# Fitting a nanobody to a helical face of a RidA family protein

This site on a bacterial RidA family protein asks a binder to cover a low, nonpolar surface without offending the charges around it. Its helices present glycine, alanine, valine and isoleucine, while arginines, lysines and acidic residues lie close by and need either water or a polar partner.

The target sequence is: MVGEGRVLFVAGQIGWEPDGSWKKLDLVGQFGQALDNVVQVVRAAGGGPEHLASLTIYVTDIEAYRRDHRAVGAVYRAIMGKHFPAMALVAVSALVEPRALVEIQGYALL

The starting nanobody, 112 residues long, is: EVQLVESGGGLVQAGGSLRLSCVASGITSDNFIGAWYRQPPGNERDWVATIGNRGIDYADSVKGRFTVSRDNAKNTLYLQMNSLEPEDTATYYCWDFKYDIWGQGTLVTVSS

Structure prediction before any mutation:
Amino acid sequence: MVGEGRVLFVAGQIGWEPDGSWKKLDLVGQFGQALDNVVQVVRAAGGGPEHLASLTIYVTDIEAYRRDHRAVGAVYRAIMGKHFPAMALVAVSALVEPRALVEIQGYALL
Amino acid sequence: EVQLVESGGGLVQAGGSLRLSCVASGITSDNFIGAWYRQPPGNERDWVATIGNRGIDYADSVKGRFTVSRDNAKNTLYLQMNSLEPEDTATYYCWDFKYDIWGQGTLVTVSS
């Protein structure tokens, strides 16, 4: 992907509610919430999901992702539509917040 | 309190159609993301379809036969099921992303 604009750096978002409370307990729910949290940062800067240029996705349980990847993809498309930034998804041994199953960081071009 | 109630299940012949409804009470949201899952007898709950503001997705096994839609004014999610096969026999559940809640399910039985 090649683009131009002001670069927005989106710090890693985990799958907690915007107020920091936890409602989503499984990977599919947390993935959707983490992605929506990223999108809300972009919206606060005056953009939308179409301005996301790159996402990096960290999961703690790669087998849960493989098992549920279609449901995860469906939630992704429900939020992002047909917009696909440059993306990677990788497993990590842990995230800083113990309850987090996924963390998403990104860059947008506004 | 937010609740989801599915309805429209029943017994239908193979090749037939059913329309399922999922009515949400206590919800007022224009950013509804909802999904349908199904649990065949003795099996795990499988994802069927998801609808959100920017996209709609279907499991491969139902694509072209099932259509998900919603009516935000009625807080209702629909699943139109056409060309039903015996393998579609399951309890169908709706799921709301915002509140992470499930309905109690509606049984669909497709006879051969």

All structures and effects described here are computed, and real binding may differ. Numbering runs sequentially along each chain and follows no antibody scheme.

At the start, the nanobody's framework Trp47 lies against target Arg70, Ala71 and Ala74, and its Asp60 pairs with Arg70. CDR2 covers the target from Ala74 to Met80, with CDR1's Ile33 alongside, and CDR3 reaches target Lys24, Gly32 and Gln33. Each mutant is compared with the parent, meaning the best design so far.

## 1. Arg54Ser

Arg54Ser is predicted to impair binding. In the parent, this CDR2 arginine rests on target Pro49, Ile79 and Met80, forms a salt bridge with Glu50 despite the nearby Arg43, and makes a main-chain hydrogen bond to Ala78. The mutant has no reliable placement, probably because serine is too short to cover that patch.

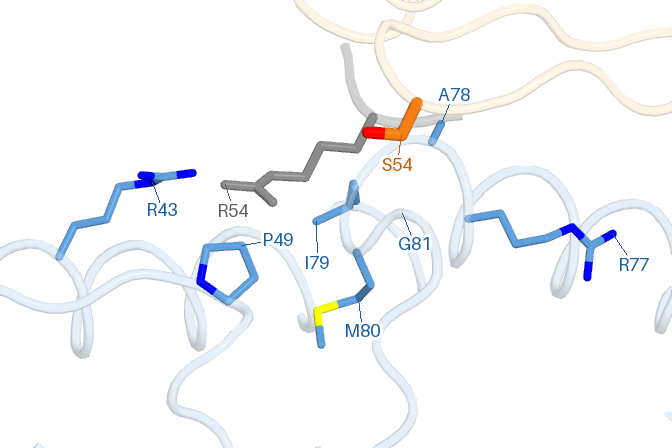
Arg54Ser, with the old side chain in gray, the new one in orange, and target residues including Pro49, Ile79 and Met80 in blue. Dashes in these pictures mark polar contacts in a single prediction; the text goes by what most predictions agree on, which may be fewer bonds.

## 2. Asp57Tyr

With Asp57Tyr, predicted binding is much weaker. The CDR2 aspartate sits against target Ala74 and Arg77 and pairs with the arginine's charge. Tyrosine removes the charge and adds bulk, and the model no longer settles on a complex. This swap alone cannot separate the two causes.

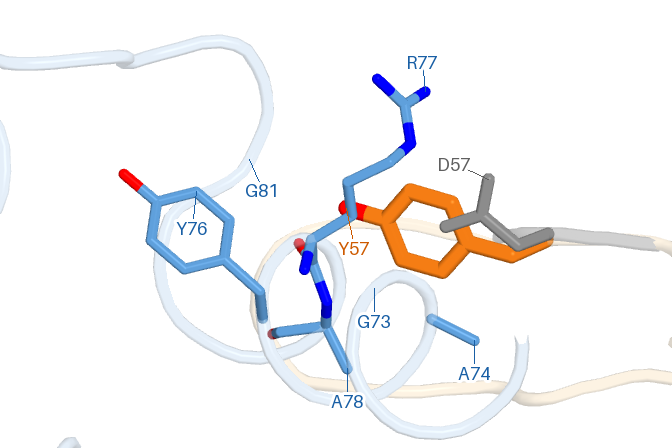
Asp57Tyr laid onto the parent's pose, beside target Ala74 and Arg77.

## 3. Gly52Asp

The predicted effect of Gly52Asp is strongly negative. Gly52, in CDR2, only grazes target Ala78, and the mutant cannot be placed with confidence. A carboxylate here would plausibly crowd the helix and lose water without gaining a partner.

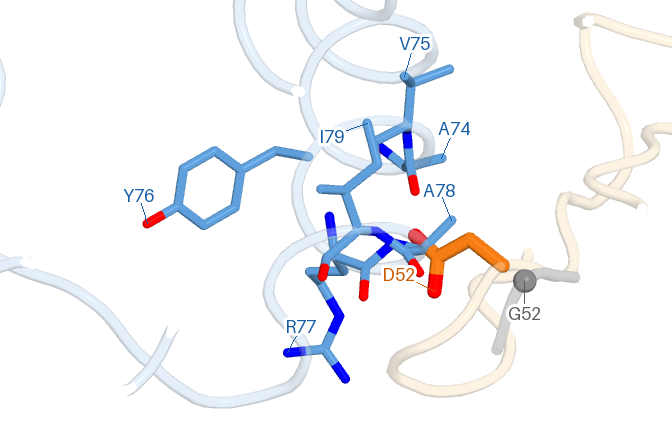
Gly52Asp overlaid on the parent's pose, along target Ala74 to Ile79.

## 4. Asp57Arg

Asp57Arg makes the nanobody far less likely to bind, by the model. The salt bridge partner of target Arg77 becomes a long side chain of like charge, and no dependable complex emerges. Repulsion, crowding near Ala74 or both could be responsible.

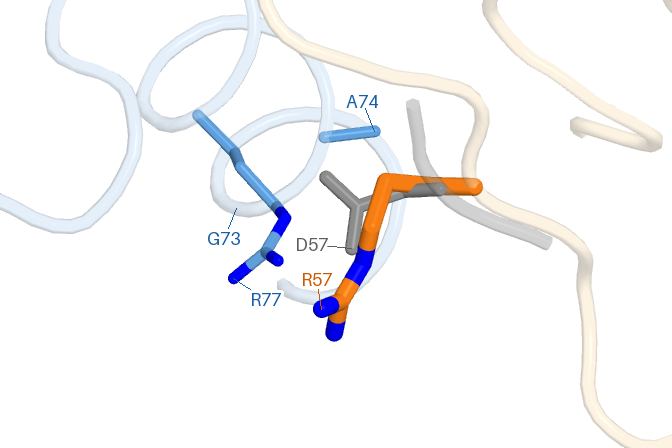
Asp57Arg with target Gly73, Ala74 and Arg77.

## 5. Gly55Gln

Predicted binding is weaker with Gly55Gln. The glycine makes only glancing contact with target Arg77 and Ala78, and the mutant's position is uncertain, so contacts explain little. Glycine may allow a CDR2 turn that glutamine adopts less easily.

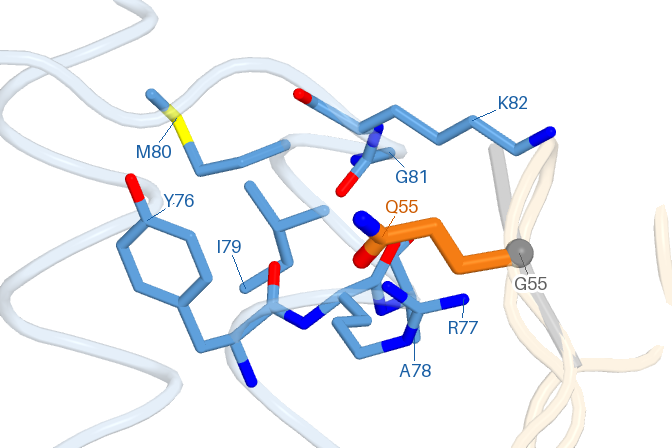
Gly55Gln laid onto the parent's pose, near target Arg77 and Ala78.

## 6. Phe97Thr

Phe97Thr is predicted to impair binding severely. This CDR3 phenylalanine lies against target Lys24, Gly32 and Gln33 and also makes a backbone hydrogen bond to Lys24. A helical glycine leaves a flat spot that suits an aromatic ring. Threonine probably cannot cover it, and the model finds no convincing fit.

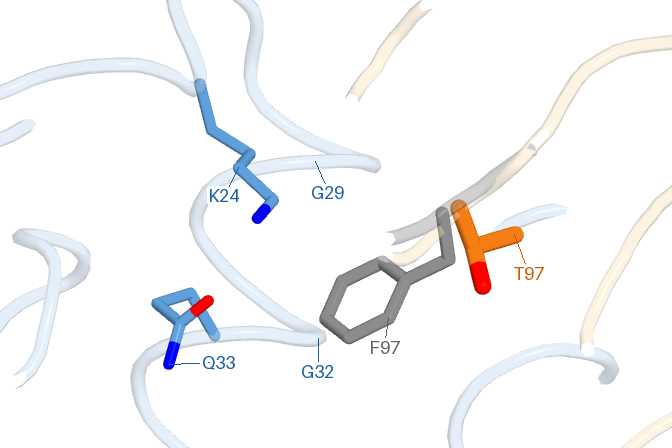
Phe97Thr overlaid on the parent's pose, with target Lys24, Gly32 and Gln33.

## 7. Gly52Tyr

For Gly52Tyr, the predicted effect is large and negative. The light touch on target Ala78 gives way to an unresolved complex. Since an aromatic ring fares as poorly as an acid, the likeliest reading is that there is little room between CDR2 and the helix.

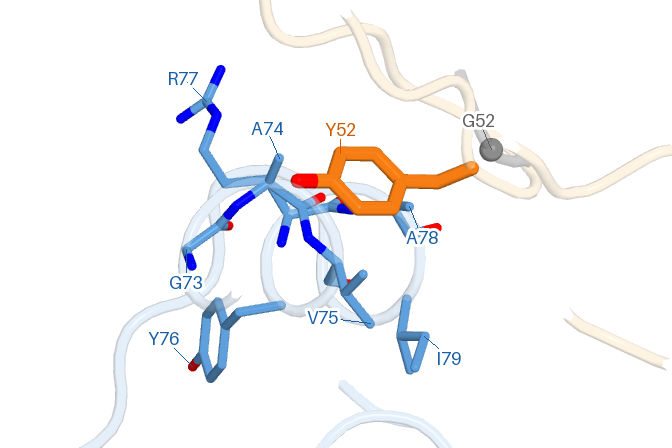
Gly52Tyr superimposed on the parent's pose, along target Gly73 to Ile79.

## 8. Arg54Asp

The Arg54Asp mutant is much less likely to bind, by the model, which cannot place it securely. Aspartate lacks the long aliphatic stem that arginine can lay over target Pro49, Ile79 and Met80. It may also be repelled by Glu50, and any attraction to target Arg43 seems not to compensate.

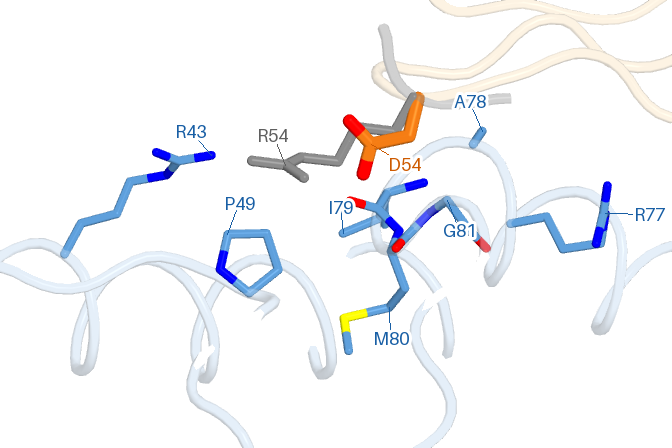
Arg54Asp laid onto the parent's pose, with target Arg43, Pro49, Ile79 and Met80.

## 9. Asp57Trp

Asp57Trp gives much weaker predicted binding. The largest side chain replaces a compact one beside target Ala74 and Arg77, leaving no trustworthy arrangement. Tyrosine, arginine and tryptophan all add bulk while removing the acid, so size and charge remain entangled.

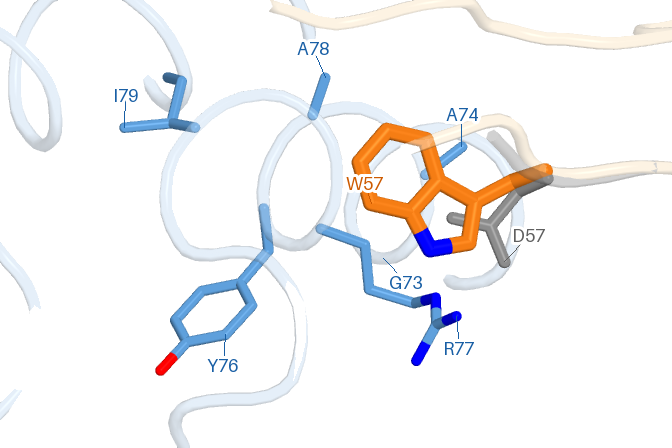
Asp57Trp overlaid on the parent's pose, near target Ala74, Arg77 and Ala78.

## 10. Arg54Glu

Arg54Glu has a strongly negative predicted effect. Glutamate reaches farther than aspartate, yet the model recovers no firm replacement for arginine's contacts with target Pro49, Ile79 and Met80. Both acids cost more than serine, which suggests that negative charge adds a penalty to the lost packing.

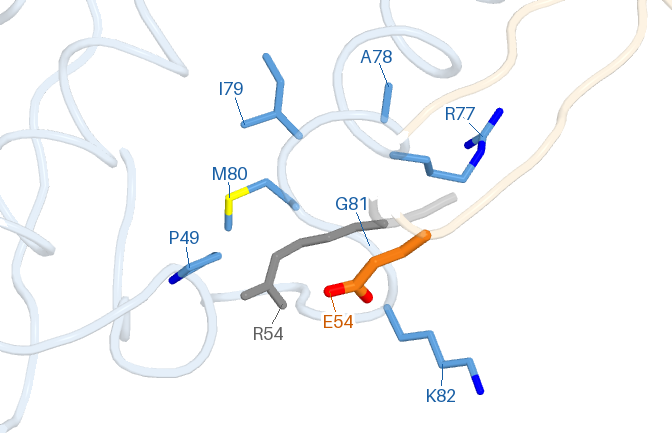
Arg54Glu with target Pro49 and the stretch from Arg77 to Lys82.

## 11. Phe97Ile

Phe97Ile is predicted to impair binding greatly. Isoleucine keeps the position nonpolar, but the complex becomes ill defined. Hydrophobicity alone appears insufficient, perhaps because a β-branched side chain cannot lie across target Gly32 and Gln33 as the ring does.

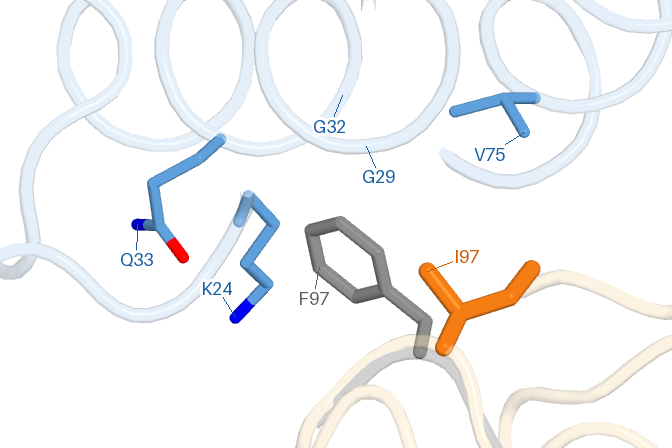
Phe97Ile superimposed on the parent's pose, with target Lys24, Gly32, Gln33 and Val75.

## 12. Trp95Leu

With Trp95Leu, the nanobody is far less likely to bind, by the model. The mutant has no settled placement, although Trp95 makes no consistent target contact in the parent. Contacts therefore do not explain the result. The indole may support the shape of CDR3.

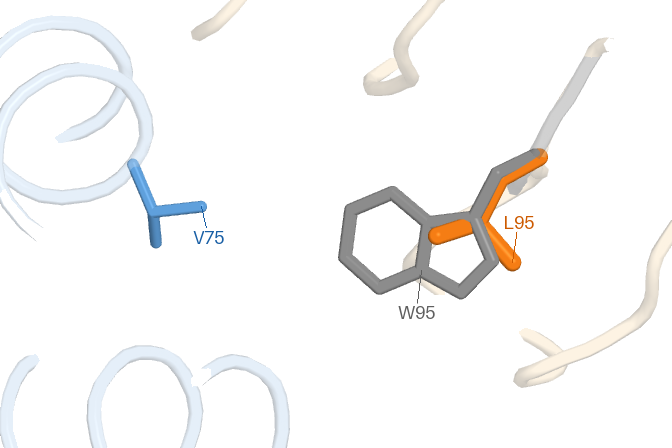
Trp95Leu laid onto the parent's pose, near target Val75.

## 13. Tyr99Arg

Tyr99Arg is predicted to improve binding, and this mutant becomes the parent. Old and new side chains alike only brush target Lys23. Away from this CDR3 position, the nanobody's Arg54 gains a hydrogen bond to the backbone of target Ile79 and loses its salt bridge with Glu50. The local contacts do not account for the gain, though a small shift of the whole interface might.

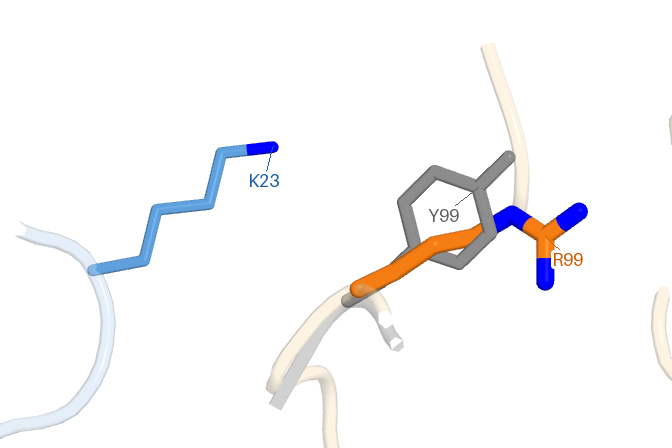
Tyr99Arg beside target Lys23.

## 14. Phe97Leu

Predicted binding is much weaker when Phe97Leu is added to the new parent. The contacts with target Lys24, Gly32 and Gln33 give way to an uncertain complex. With threonine, isoleucine and leucine all falling well short, the ring's breadth and flatness are probably what matter.

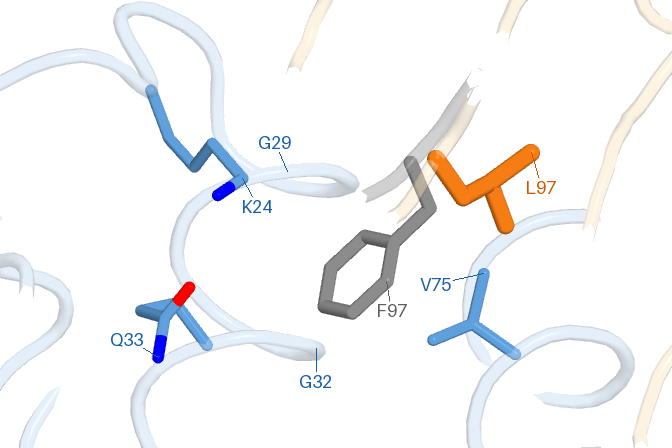
Phe97Leu overlaid on the parent's pose, with target Lys24, Gly29, Gly32 and Gln33.

## 15. Lys98Gly

The predicted effect of Lys98Gly is negative. The nanobody's Lys98 makes a backbone hydrogen bond to target Lys24, whereas glycine merely skims Glu17 and Lys24. Glycine has the same backbone bonding groups, so the loss may reflect a looser CDR3 that no longer holds them in position.

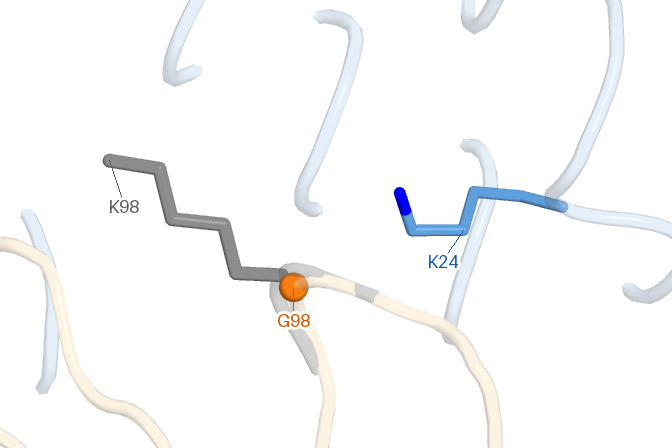
Lys98Gly beside target Lys24.

## 16. Ile33Val

Ile33Val is predicted to impair binding sharply. In the current parent, this CDR1 isoleucine nestles against target Ala78 and Ile79. Valine is only one carbon smaller, yet the model loses confidence in the complex, suggesting that the contact needs isoleucine's full reach.

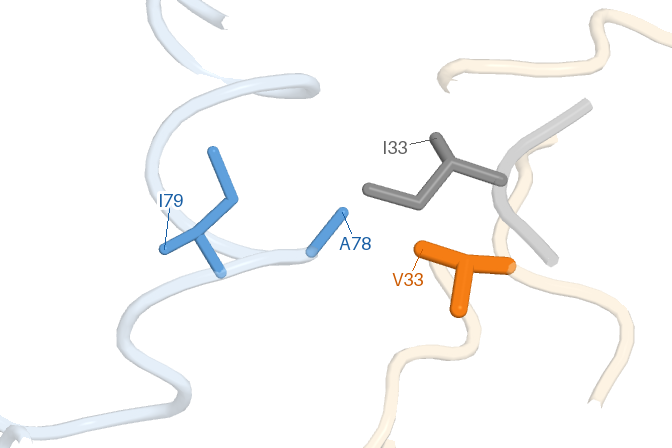
Ile33Val with target Ala78 and Ile79.

## 17. Asp57Ser

With Asp57Ser, predicted binding is much stronger, and the swap is carried forward alongside Tyr99Arg. Serine keeps the contact with target Ala74 but gives up the salt bridge to Arg77. Elsewhere, the nanobody's Trp95 now rests on target Val75, while its Arg54 loses the hydrogen bond to Ile79 and a contact with Gly81.

The salt bridge is thus dispensable in the model, and the earlier swaps at position 57 probably suffered mainly from bulk. A small, neutral residue may let the nanobody settle more snugly on the helix, and it costs less to strip of water than a carboxylate.

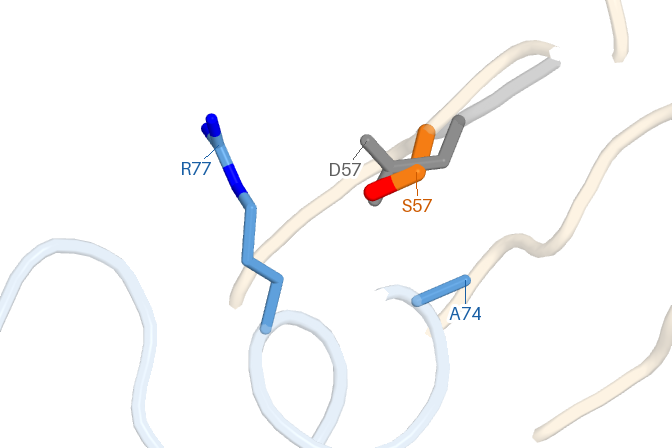
Asp57Ser with target Ala74 and Arg77.

## 18. Arg99Asp

Arg99Asp has a positive predicted effect, and the mutant, which retains Ser57, becomes the parent. Arg99 has no persistent target contact before the swap, whereas aspartate forms a salt bridge with target Lys23. That charge pairing is the likely source of this gain, though it does not explain why arginine outperforms tyrosine.

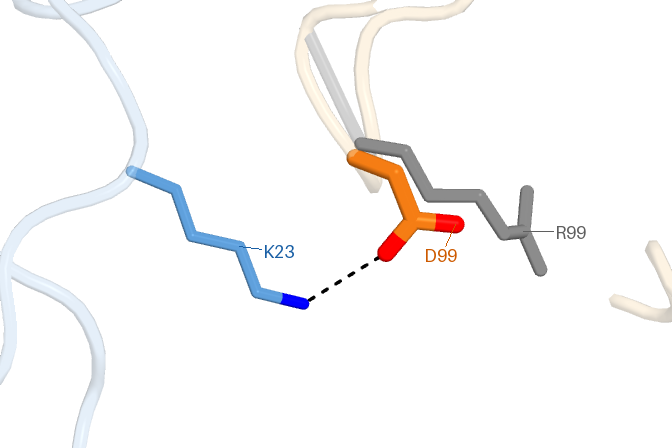
Arg99Asp beside target Lys23.

## 19. Ile33Tyr

Ile33Tyr leaves the nanobody much less likely to bind, by the model. A long, polar-tipped ring replaces the isoleucine against target Ala78 and Ile79, and no clear binding mode remains. Taken with valine, this suggests a closely fitted space that tolerates little change in either direction.

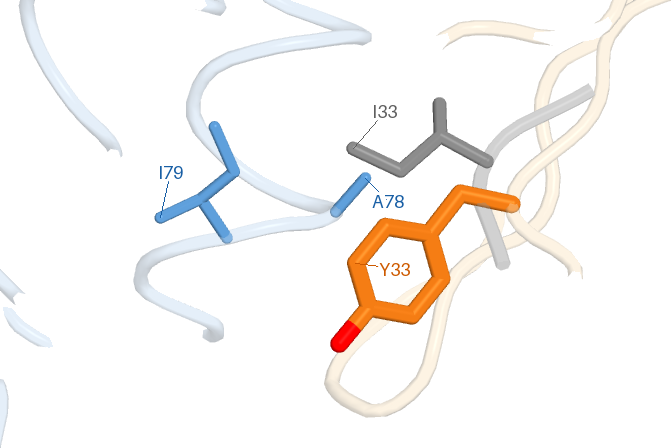
Ile33Tyr with target Ala78 and Ile79.

## What this target wants from a binder

The best design overall is Asp57Ser/Tyr99Asp relative to the start, with much stronger predicted binding and a confidently modelled interface.

Its sequence is: EVQLVESGGGLVQAGGSLRLSCVASGITSDNFIGAWYRQPPGNERDWVATIGNRGISYADSVKGRFTVSRDNAKNTLYLQMNSLEPEDTATYYCWDFKDDIWGQGTLVTVSS

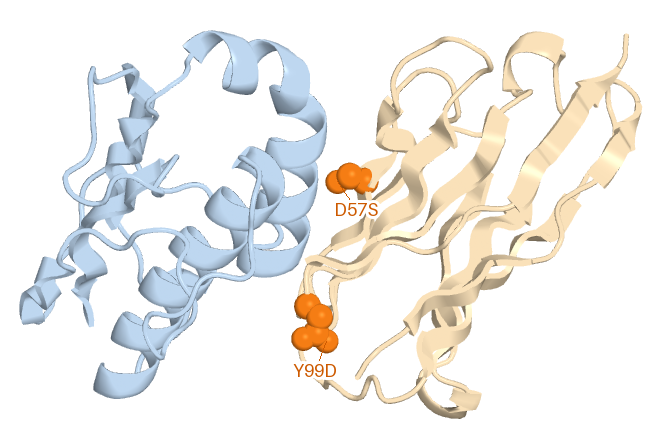
The whole final complex, with the target in pale blue, the nanobody in pale orange, and the changed side chains Ser57 and Asp99 as orange spheres.

The predictions favor closely fitted packing on the helices. That means the nanobody's Ile33 on target Ala78 and Ile79, its long Arg54 across Pro49, Ile79 and Met80, its Trp95 on Gly29 and Val75, and its flat Phe97 ring against Lys24, Gly32 and Gln33. Where CDR2 approaches the helix, they favor small residues, with glycine at 52 and 55 and serine at 57.

Along the target's lysine-bearing loop, the model prefers an acid at nanobody position 99 to pair with Lys23, and lysine over glycine at 98, where the backbone bonds to Lys24. The nanobody's Asp100 also touches Lys24 and hydrogen-bonds to the backbone of target Leu25, while its Trp47, Thr50 and Asp60 hold the region from target Arg70 to Ala74. These last four nanobody positions are untested, so their preferences are unknown.

The predictions argue against bulk at 52 or 57, glutamine at 55, a short or acidic residue at 54, resizing Ile33, and giving up the rings at 95 or 97. They also suggest judging each salt bridge separately, since the design improves both when the one to target Arg77 is dropped and when one to Lys23 is added.